Antibody Fv substitutions against a clostridial ribonuclease P protein

The starting design was an antibody Fv seated across a strand of the ribonuclease P protein component from Clostridia and the helices and loops around it. Nothing here was made or tested in a lab, so all structures and binding outcomes are computed predictions.

Target: MLPKDRRLRKRADFRKVYQHGRSLAGRYLVVYYLNSGKNKTRFGFSISKKIGKAHERNRIKRTLREVCRKNLRQFKEGFDIIFIARSKIKGINYHGVEKDLLKLSRRANISDKR

Starting Fv: VH: EVQLVQSGAEVKKPGESLKISCKGSGYTSDYDAMHWVRQAPGQRLEWMGSIDDDLDMLAYNQKFKDRFVFSLDTSVSTAYLQISSLKAEDTAVYYCARKDGYALLYWGQGTTVTVSS VL: DIQMTQSPSSVSASVGDRVTITCSASQGINDTVNWYQQKPGKAPKLLIYHAKTLQSGVPSRFSGSGSGTDFTLTISSLQPEDFATYYCQYAAANVHTFGGGTKLEIK

In silico complex, binder last:
Amino acid sequence: MLPKDRRLRKRADFRKVYQHGRSLAGRYLVVYYLNSGKNKTRFGFSISKKIGKAHERNRIKRTLREVCRKNLRQFKEGFDIIFIARSKIKGINYHGVEKDLLKLSRRANISDKR
Amino acid sequence: EVQLVQSGAEVKKPGESLKISCKGSGYTSDYDAMHWVRQAPGQRLEWMGSIDDDLDMLAYNQKFKDRFVFSLDTSVSTAYLQISSLKAEDTAVYYCARKDGYALLYWGQGTTVTVSS
Amino acid sequence: DIQMTQSPSSVSASVGDRVTITCSASQGINDTVNWYQQKPGKAPKLLIYHAKTLQSGVPSRFSGSGSGTDFTLTISSLQPEDFATYYCQYAAANVHTFGGGTKLEIK
Repeated sequence: MLPKDRRLRKRADFRKVYQHGRSLAGRYLVVYYLNSGKNKTRFGFSISKKIGKAHERNRIKRTLREVCRKNLRQFKEGFDIIFIARSKIKGINYHGVEKDLLKLSRRANISDKR
Repeated sequence: EVQLVQSGAEVKKPGESLKISCKGSGYTSDYDAMHWVRQAPGQRLEWMGSIDDDLDMLAYNQKFKDRFVFSLDTSVSTAYLQISSLKAEDTAVYYCARKDGYALLYWGQGTTVTVSS
Repeated sequence: DIQMTQSPSSVSASVGDRVTITCSASQGINDTVNWYQQKPGKAPKLLIYHAKTLQSGVPSRFSGSGSGTDFTLTISSLQPEDFATYYCQYAAANVHTFGGGTKLEIK
């Protein structure tokens, strides 16, 4: 899966992105991102309890992690990135999530264009 | 064309409550957040907070956490600002504004609130 | 908490003049600064976002510059319709702060 050194985990790091970073909204996701000054881009994920039950939220989180892992080479380095799931993400397959995530990342200029 | 139309001016006494509406139309994107901005007479713009009901995301300026409540009714494309226990200091113009991309691009016409003792 | 200090608080200028308005952040920020124009009795109008990017439909005489702590809005040749109050805004995702404003008046 996504390597541990690519995961944003600390509450303080999430707070920095929310307080100092930028955000863009997409159809299924919202992206928050901050230039961290570190060498590697890291990914965090937030799925509200309003989205669904624990197993549904865990499935969505695993999907997001896998999309980021599969497309890691497309992302620019030096960012802390948080993807927040919107409620419409329920019932959307891997490919639909991947398409929206990558489109949003290109709009944010945190990934290379194809 | 995106439009934000706010409810009319209010004249209130201290201690009363009010609810300002902001009805939106013409959106090219249904998923951007709504923001509230206050401007007291002769003063700077003051960001109050934002709401995106879908994300369960409420961001408040700390100054406005206690008496100011944001809500959305997506069935009628309307955002609300409710102010309780009004004070003379709440006299201001209140704007709703919709984020598009990275900035507050679309603004309501403003709702003038006068609180006089 | 990020504070945004605008200067000057007011400026008098003539049509055709070049005017520069400054906004200083209390600590280093990326280019998360927007600029708005507000005329009396009207809602603010977006001019510039990301410190330097001109909003669609805004005249090219407006430009923005800066990074880190110091940001500027420049009007290269004032027109009669440019007499207004100008605000900078720190615009992080969940935190926003407006500067105190700069009133641009006809001389």

Numbering runs sequentially along each chain. The light chain lay along target Tyr18 to Arg22, while heavy-chain CDR-H3 covered target Arg22 to Leu24. CDR-H1 reached target Ala25 to Arg27, and CDR-H2 met target Lys50, Arg86 and Ser87, with heavy-chain Leu55 and Met57 resting on target Val30, Tyr32 and Ile84. Each mutant was built on, and compared with, the best design so far, which I call the parent.

The first mutant was heavy-chain G101D, in CDR-H3, where the glycine only grazed target Ser23 and Leu24. The predicted interaction kept about the strength of the parent, and the substitution was not retained. Asp101 packed against target Leu24 and formed a salt bridge with target Arg107, but neighbouring heavy-chain Tyr102 lost its contacts with target Arg22 and Tyr33. The gain and loss may have cancelled.

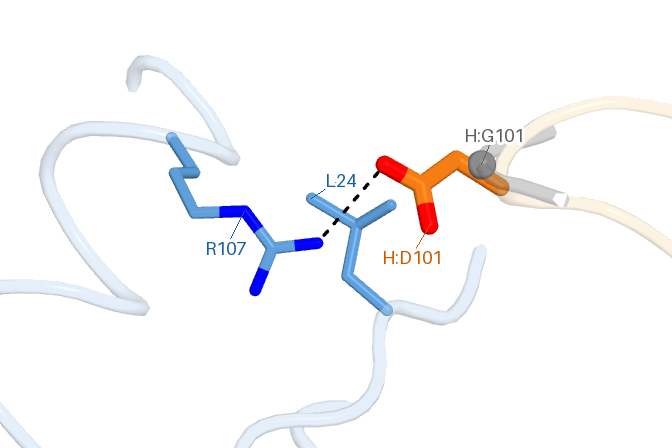
Heavy-chain G101D beside target Leu24 and Arg107, with the old side chain gray, the new one orange and target residues blue. These views use one predicted model apiece and draw its polar contacts as dashes; the text follows the consensus of the predictions, so the two can differ.

Light-chain N30Y replaced a CDR-L1 asparagine that brushed target His20, Leu34 and Asn35. With N30Y, the binder was predicted to bind about as tightly, so the parent stayed. The tyrosine lay against target Leu34. Elsewhere, the heavy chain gained a salt bridge to target Arg86 and lost some packing. An extra contact at this edge apparently counted for little.

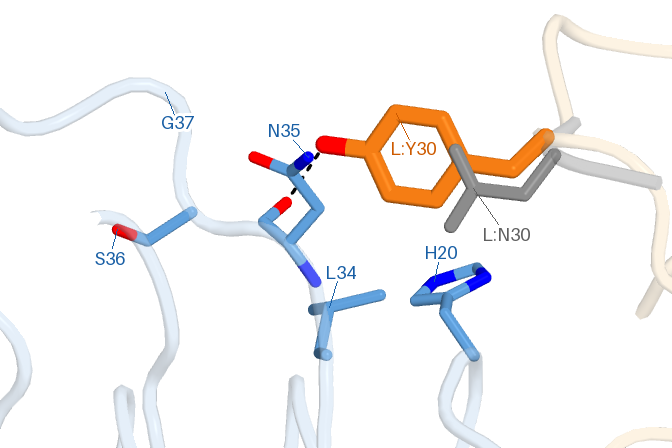
Light-chain N30Y with target His20, Leu34 and Asn35.

Heavy-chain Y102V changed the CDR-H3 tyrosine that rested on target Arg22, Ser23, Leu24 and Tyr33 and hydrogen-bonded to the last of these. The binder bearing Y102V engaged the target far less tightly than the parent in the prediction. Valine made no lasting contact, and heavy-chain Lys99 lost its hydrogen bond to the target Ser23 backbone. A short, branched side chain probably could not span the surface the ring had covered.

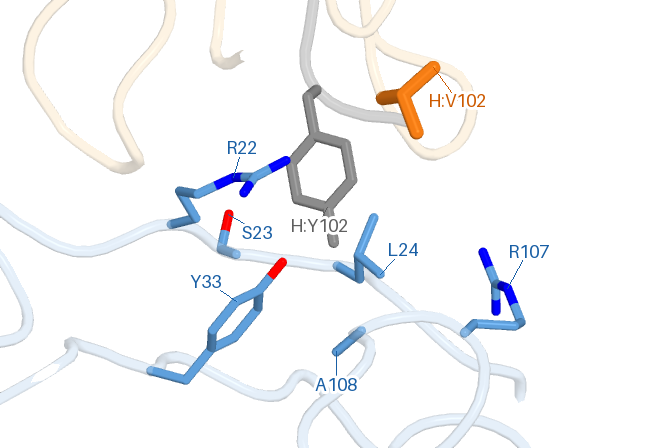
Heavy-chain Y102V with target Arg22, Ser23, Leu24 and Tyr33.

Heavy-chain Y102R put arginine in place of the same ring on the target strand. The modelled interaction lost strength against the parent, though less than with valine. Arginine also found no stable contact, and heavy-chain Tyr31 came away from target Arg86. Length alone seemed a poor replacement for a flat aromatic face, especially with a positive charge near target Arg22 and Arg107. Tyr102 stayed.

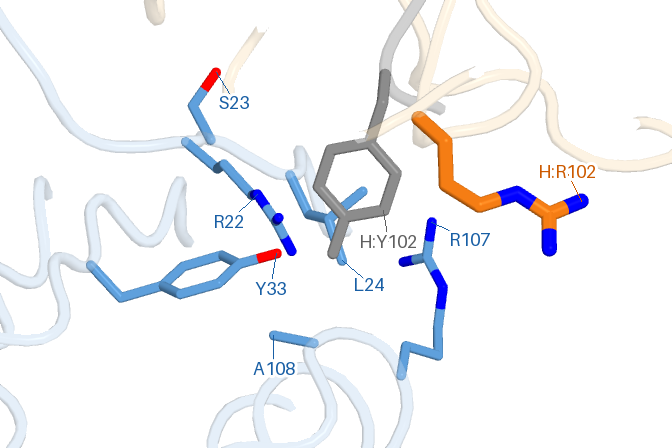
Heavy-chain Y102R with target Arg22, Leu24, Tyr33 and Arg107.

Heavy-chain Y31D altered a CDR-H1 tyrosine that packed against target Ala25, Gly26, Arg27 and Arg86 and made a backbone hydrogen bond to Arg86. With Y31D, the binder was predicted to bind more tightly, and this mutant became the parent. Asp31 kept only the backbone bond. Heavy-chain Asp53 gained a salt bridge to target Lys50, while the heavy-chain Asp52 bridge to target Arg86 and the light-chain Tyr90 bond to target His20 disappeared. These contacts do not clearly explain the gain, although extra negative charge may have suited such a basic patch.

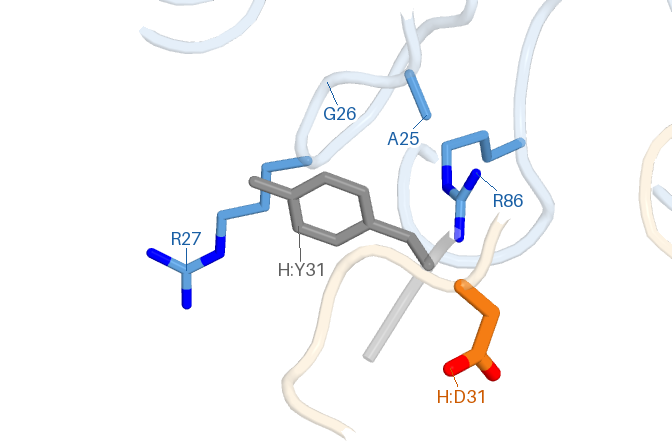
Heavy-chain Y31D with target Ala25, Gly26, Arg27 and Arg86.

Heavy-chain D54E lengthened a CDR-H2 aspartate that packed against target Arg86, formed a salt bridge with it and hydrogen-bonded to both the backbone and side chain of target Ser87. The binder bearing D54E was computed to engage the target less tightly than the parent, and was dropped. Glutamate made all the same contacts, so they leave the loss unexplained. Perhaps the extra methylene cost some strain or conformational freedom.

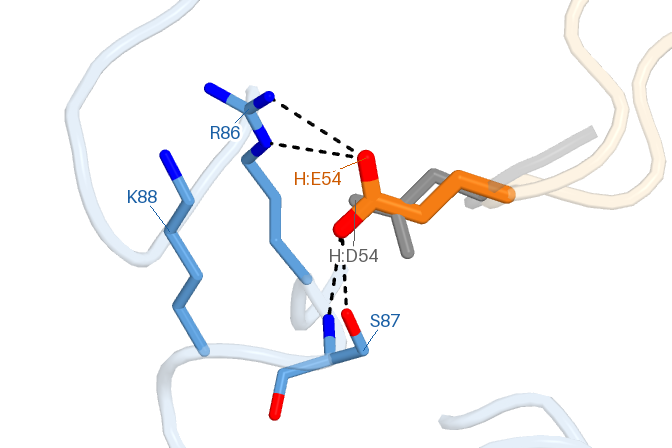
Heavy-chain D54E with target Arg86, Ser87 and Lys88.

Light-chain N94Q extended a CDR-L3 asparagine that lay against target Tyr18 and shared a backbone-to-backbone hydrogen bond with it. The predicted interaction was about as strong as the parent's, and the substitution was set aside. Glutamine preserved both contacts and added none, as might be expected when a similar side chain is swapped in and the hydrogen bond belongs to the main chain.

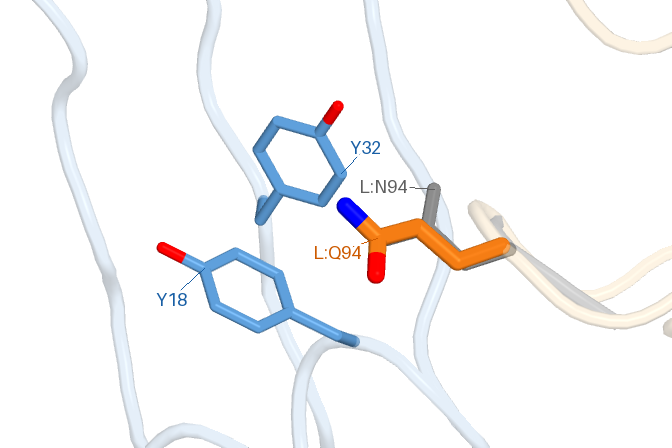
Light-chain N94Q with target Tyr18 and Tyr32.

Heavy-chain D53K reversed the charge of a CDR-H2 residue that held target Lys50 through a salt bridge and a backbone hydrogen bond. With D53K, the binder appeared in the model to bind about as tightly, leaving the parent unchanged. The backbone bond survived and the salt bridge went. That ion pair was probably worth little, as is common for pairs exposed to water.

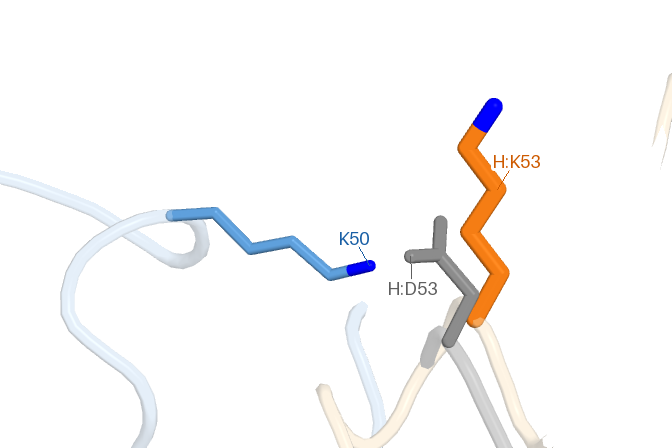
Heavy-chain D53K with target Lys50.

Light-chain A92I enlarged a CDR-L3 alanine that sat against target His20. The binder bearing A92I was predicted to engage the target far less tightly than the parent. Isoleucine still touched His20, but light-chain Val95 lost its packing on target Gln19, and heavy-chain Tyr102 its packing on target Tyr33. The added bulk probably pushed neighbouring parts of the interface apart.

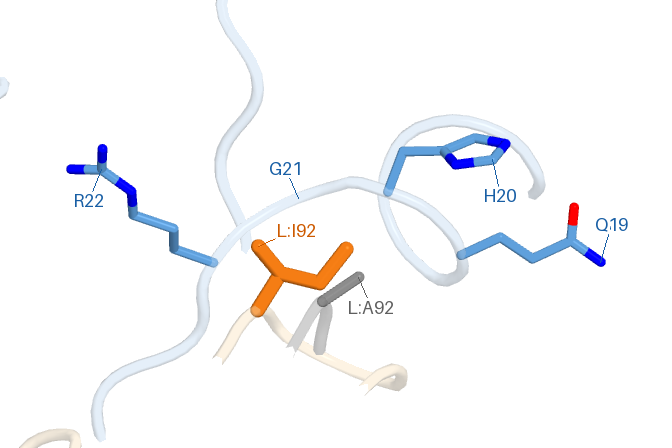
Light-chain A92I with target Gln19, His20, Gly21 and Arg22.

Light-chain A92F placed a ring at that same contact with target His20. The computed interaction was much weaker than the parent's. The binder shifted, with phenylalanine now against target Tyr18, Gly21, Arg22 and Tyr32. Heavy-chain acids picked up salt bridges to target Arg86 and Lys88, but heavy-chain Asp53 let go of target Lys50, and heavy-chain Asp54 stopped packing on Arg86. Both substitutions suggested that the original pose had little room here, and Ala92 stayed.

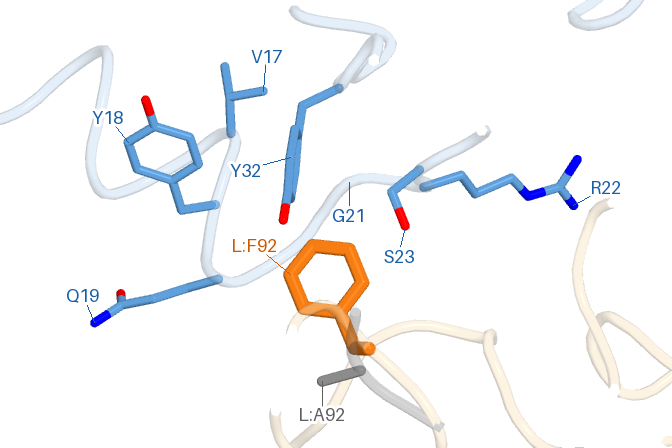
Light-chain A92F, with the old binder laid onto the new pose, beside target Tyr18, Gly21, Arg22 and Tyr32.

Heavy-chain D54R swapped the aspartate bound to target Arg86 and Ser87 for a long, positive side chain. With D54R, predicted binding was far weaker, and the mutant was discarded. The model could not place the binder reliably, so no new contacts can be described. Arginine would presumably repel Arg86 and could not accept the hydrogen bonds from Ser87. Together with D54E, this suggested that both charge and length mattered.

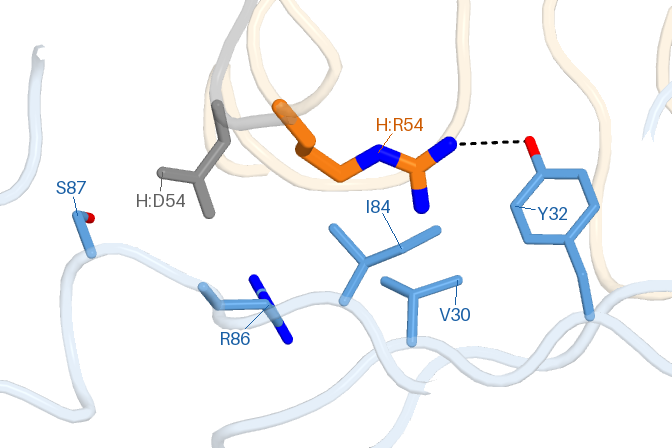
Heavy-chain D54R with target Ile84, Arg86 and Ser87.

Heavy-chain G101E returned to the glycine that skimmed target Ser23 and Leu24. The binder bearing G101E was modelled as engaging the target less tightly than the parent, so glycine remained. Like aspartate earlier, glutamate reached target Leu24 and Arg107 while heavy-chain Tyr102 lost target Arg22 and Tyr33. Small light-chain gains at target Gln19 and His20 did not compensate. Both acids seemed to buy their salt bridge at the tyrosine's expense, though the contacts do not show why glutamate fared worse.

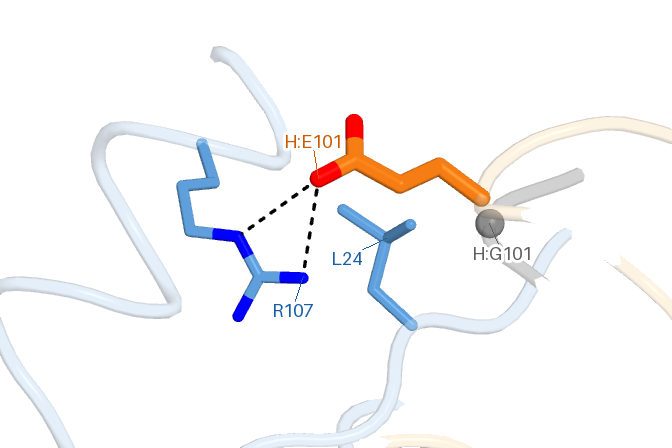
Heavy-chain G101E with target Leu24 and Arg107.

Light-chain A93F changed a CDR-L3 alanine that shared a backbone hydrogen bond with target Gly21 and nestled against target Arg22 and Tyr32. The predicted interaction lost a great deal of strength, and the parent was kept. No dependable binding arrangement emerged. A likely reading is that the backbone pairing held this position too close to the target to admit a ring.

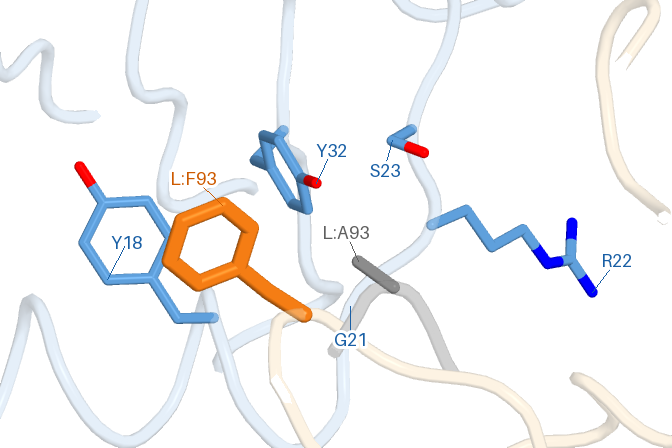
Light-chain A93F with target Gly21, Arg22 and Tyr32.

Light-chain T32D replaced a CDR-L1 threonine that packed against target Arg22. With T32D, the binder was expected to bind more tightly, and it became the new parent. Asp32 formed a salt bridge to Arg22 alongside the one from light-chain Asp31, and heavy-chain Asp30 gained a bridge to target Arg86. A guanidinium group can engage two carboxylates, so an acid probably suited Arg22 better than threonine had.

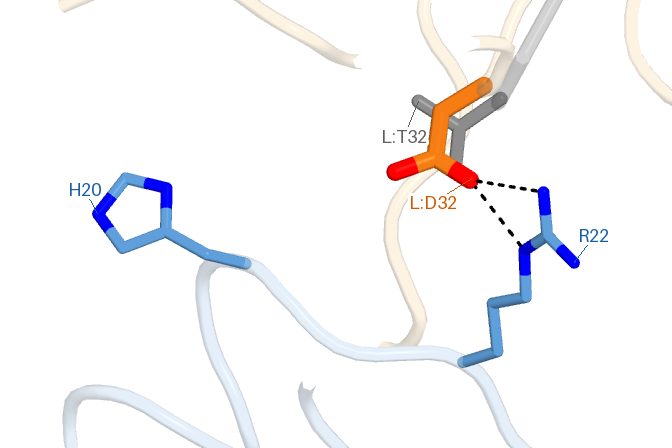
Light-chain T32D with target His20 and Arg22.

Light-chain N94Q was then tried on this parent, where the asparagine hydrogen-bonded to target Tyr32 besides its packing and backbone bond with target Tyr18. The binder bearing N94Q was predicted to engage the target more tightly than the parent, and the substitution was carried forward. Glutamine gave up the Tyr32 bond, kept Tyr18 and added a backbone bond with target Gln19. Light-chain Val95 also paired with the Gln19 backbone and packed against target His20, while heavy-chain Met57 reached target Ile84. The loop apparently settled closer to the helix. Since N94Q had been neutral before, its benefit seemed to depend on T32D.

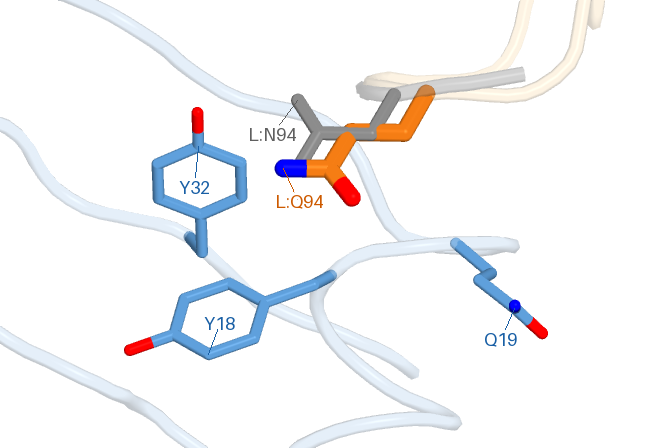
Light-chain N94Q with target Tyr18, Gln19 and Tyr32.

Heavy-chain M57R changed a CDR-H2 methionine lying on target Tyr18, Tyr32 and Ile84. The computed interaction lost strength against the parent, so methionine stayed. Arginine kept only Ile84, and CDR-H1 rearranged, with heavy-chain Asp30 leaving target Ala25 and Arg86. This largely nonpolar patch probably accommodated a flexible hydrophobic side chain better than a charged one.

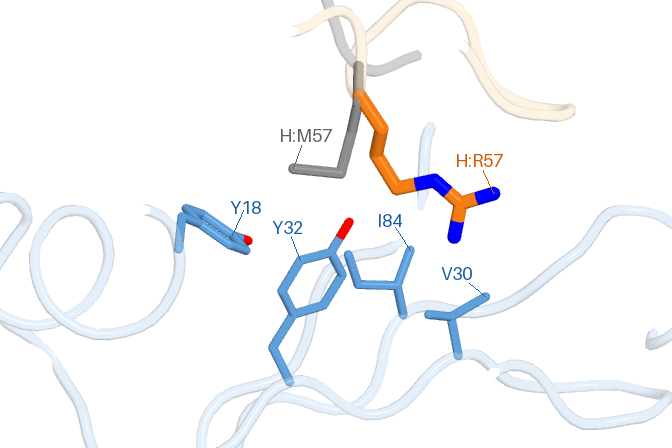
Heavy-chain M57R with target Tyr18, Val30, Tyr32 and Ile84.

Light-chain D31R reversed the charge of a CDR-L1 aspartate that formed a salt bridge with target Arg22. With D31R, the binder was predicted to bind far less tightly, and the mutant was not kept. The arginine made no persistent contact. Light-chain Tyr90 lost its bond to target His20, and light-chain Gln94 and Val95 lost their backbone bonds to target Gln19. Repulsion from Arg22 may have loosened the light chain's hold on the helix.

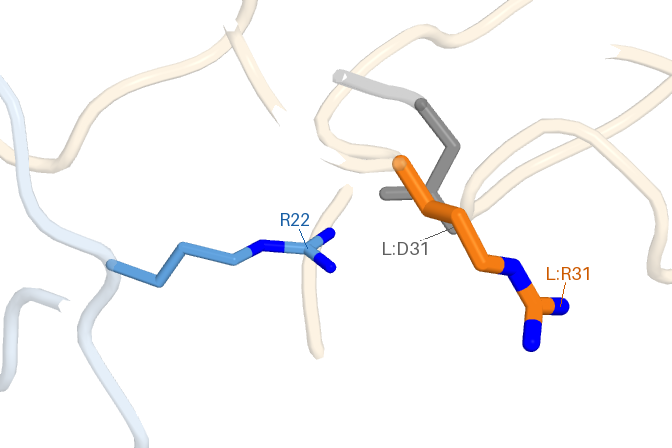
Light-chain D31R with target Arg22.

The best design overall carried heavy-chain Y31D and light-chain T32D/N94Q. Its interface was modelled with confidence, and its predicted binding was far stronger than that of the starting Fv.

Final Fv: VH: EVQLVQSGAEVKKPGESLKISCKGSGYTSDDDAMHWVRQAPGQRLEWMGSIDDDLDMLAYNQKFKDRFVFSLDTSVSTAYLQISSLKAEDTAVYYCARKDGYALLYWGQGTTVTVSS VL: DIQMTQSPSSVSASVGDRVTITCSASQGINDDVNWYQQKPGKAPKLLIYHAKTLQSGVPSRFSGSGSGTDFTLTISSLQPEDFATYYCQYAAAQVHTFGGGTKLEIK

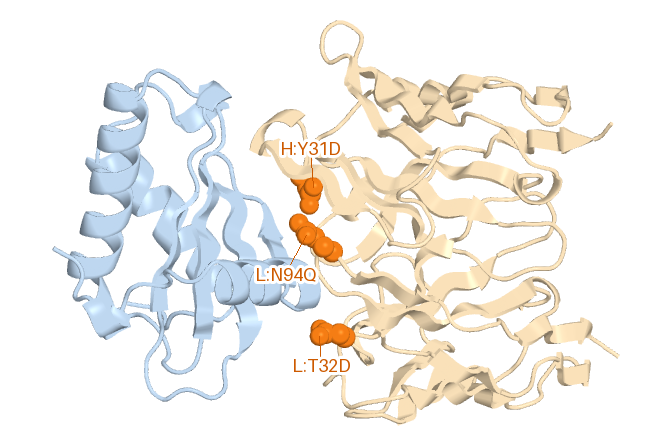
The whole final complex, with the target pale blue, the binder pale orange and side chains that differ from the start shown as orange spheres.

The predictions favored acidic side chains facing two target arginines: light-chain Asp31 and Asp32 at Arg22, and heavy-chain Asp54, helped by an acidic CDR-H1, at Arg86 and neighbouring Ser87. Between those sites, they favored the aromatic heavy-chain Tyr102 on the target strand and the hydrophobic heavy-chain Met57 on target Tyr18, Tyr32 and Ile84. CDR-L3 did best with alanines at light-chain 92 and 93 and, once T32D was present, glutamine at 94, its backbone paired closely with target Tyr18, Gln19 and Gly21.

They disfavored arginine at light-chain 31 and heavy-chain 54, 57 and 102, bulk at light-chain 92 or 93, shrinking heavy-chain Tyr102, and even a slightly longer acid at heavy-chain 54. The salt bridge to target Lys50 looked dispensable, and reaching for target Leu34 or Arg107 brought no predicted gain, so the main contacts were better left undisturbed.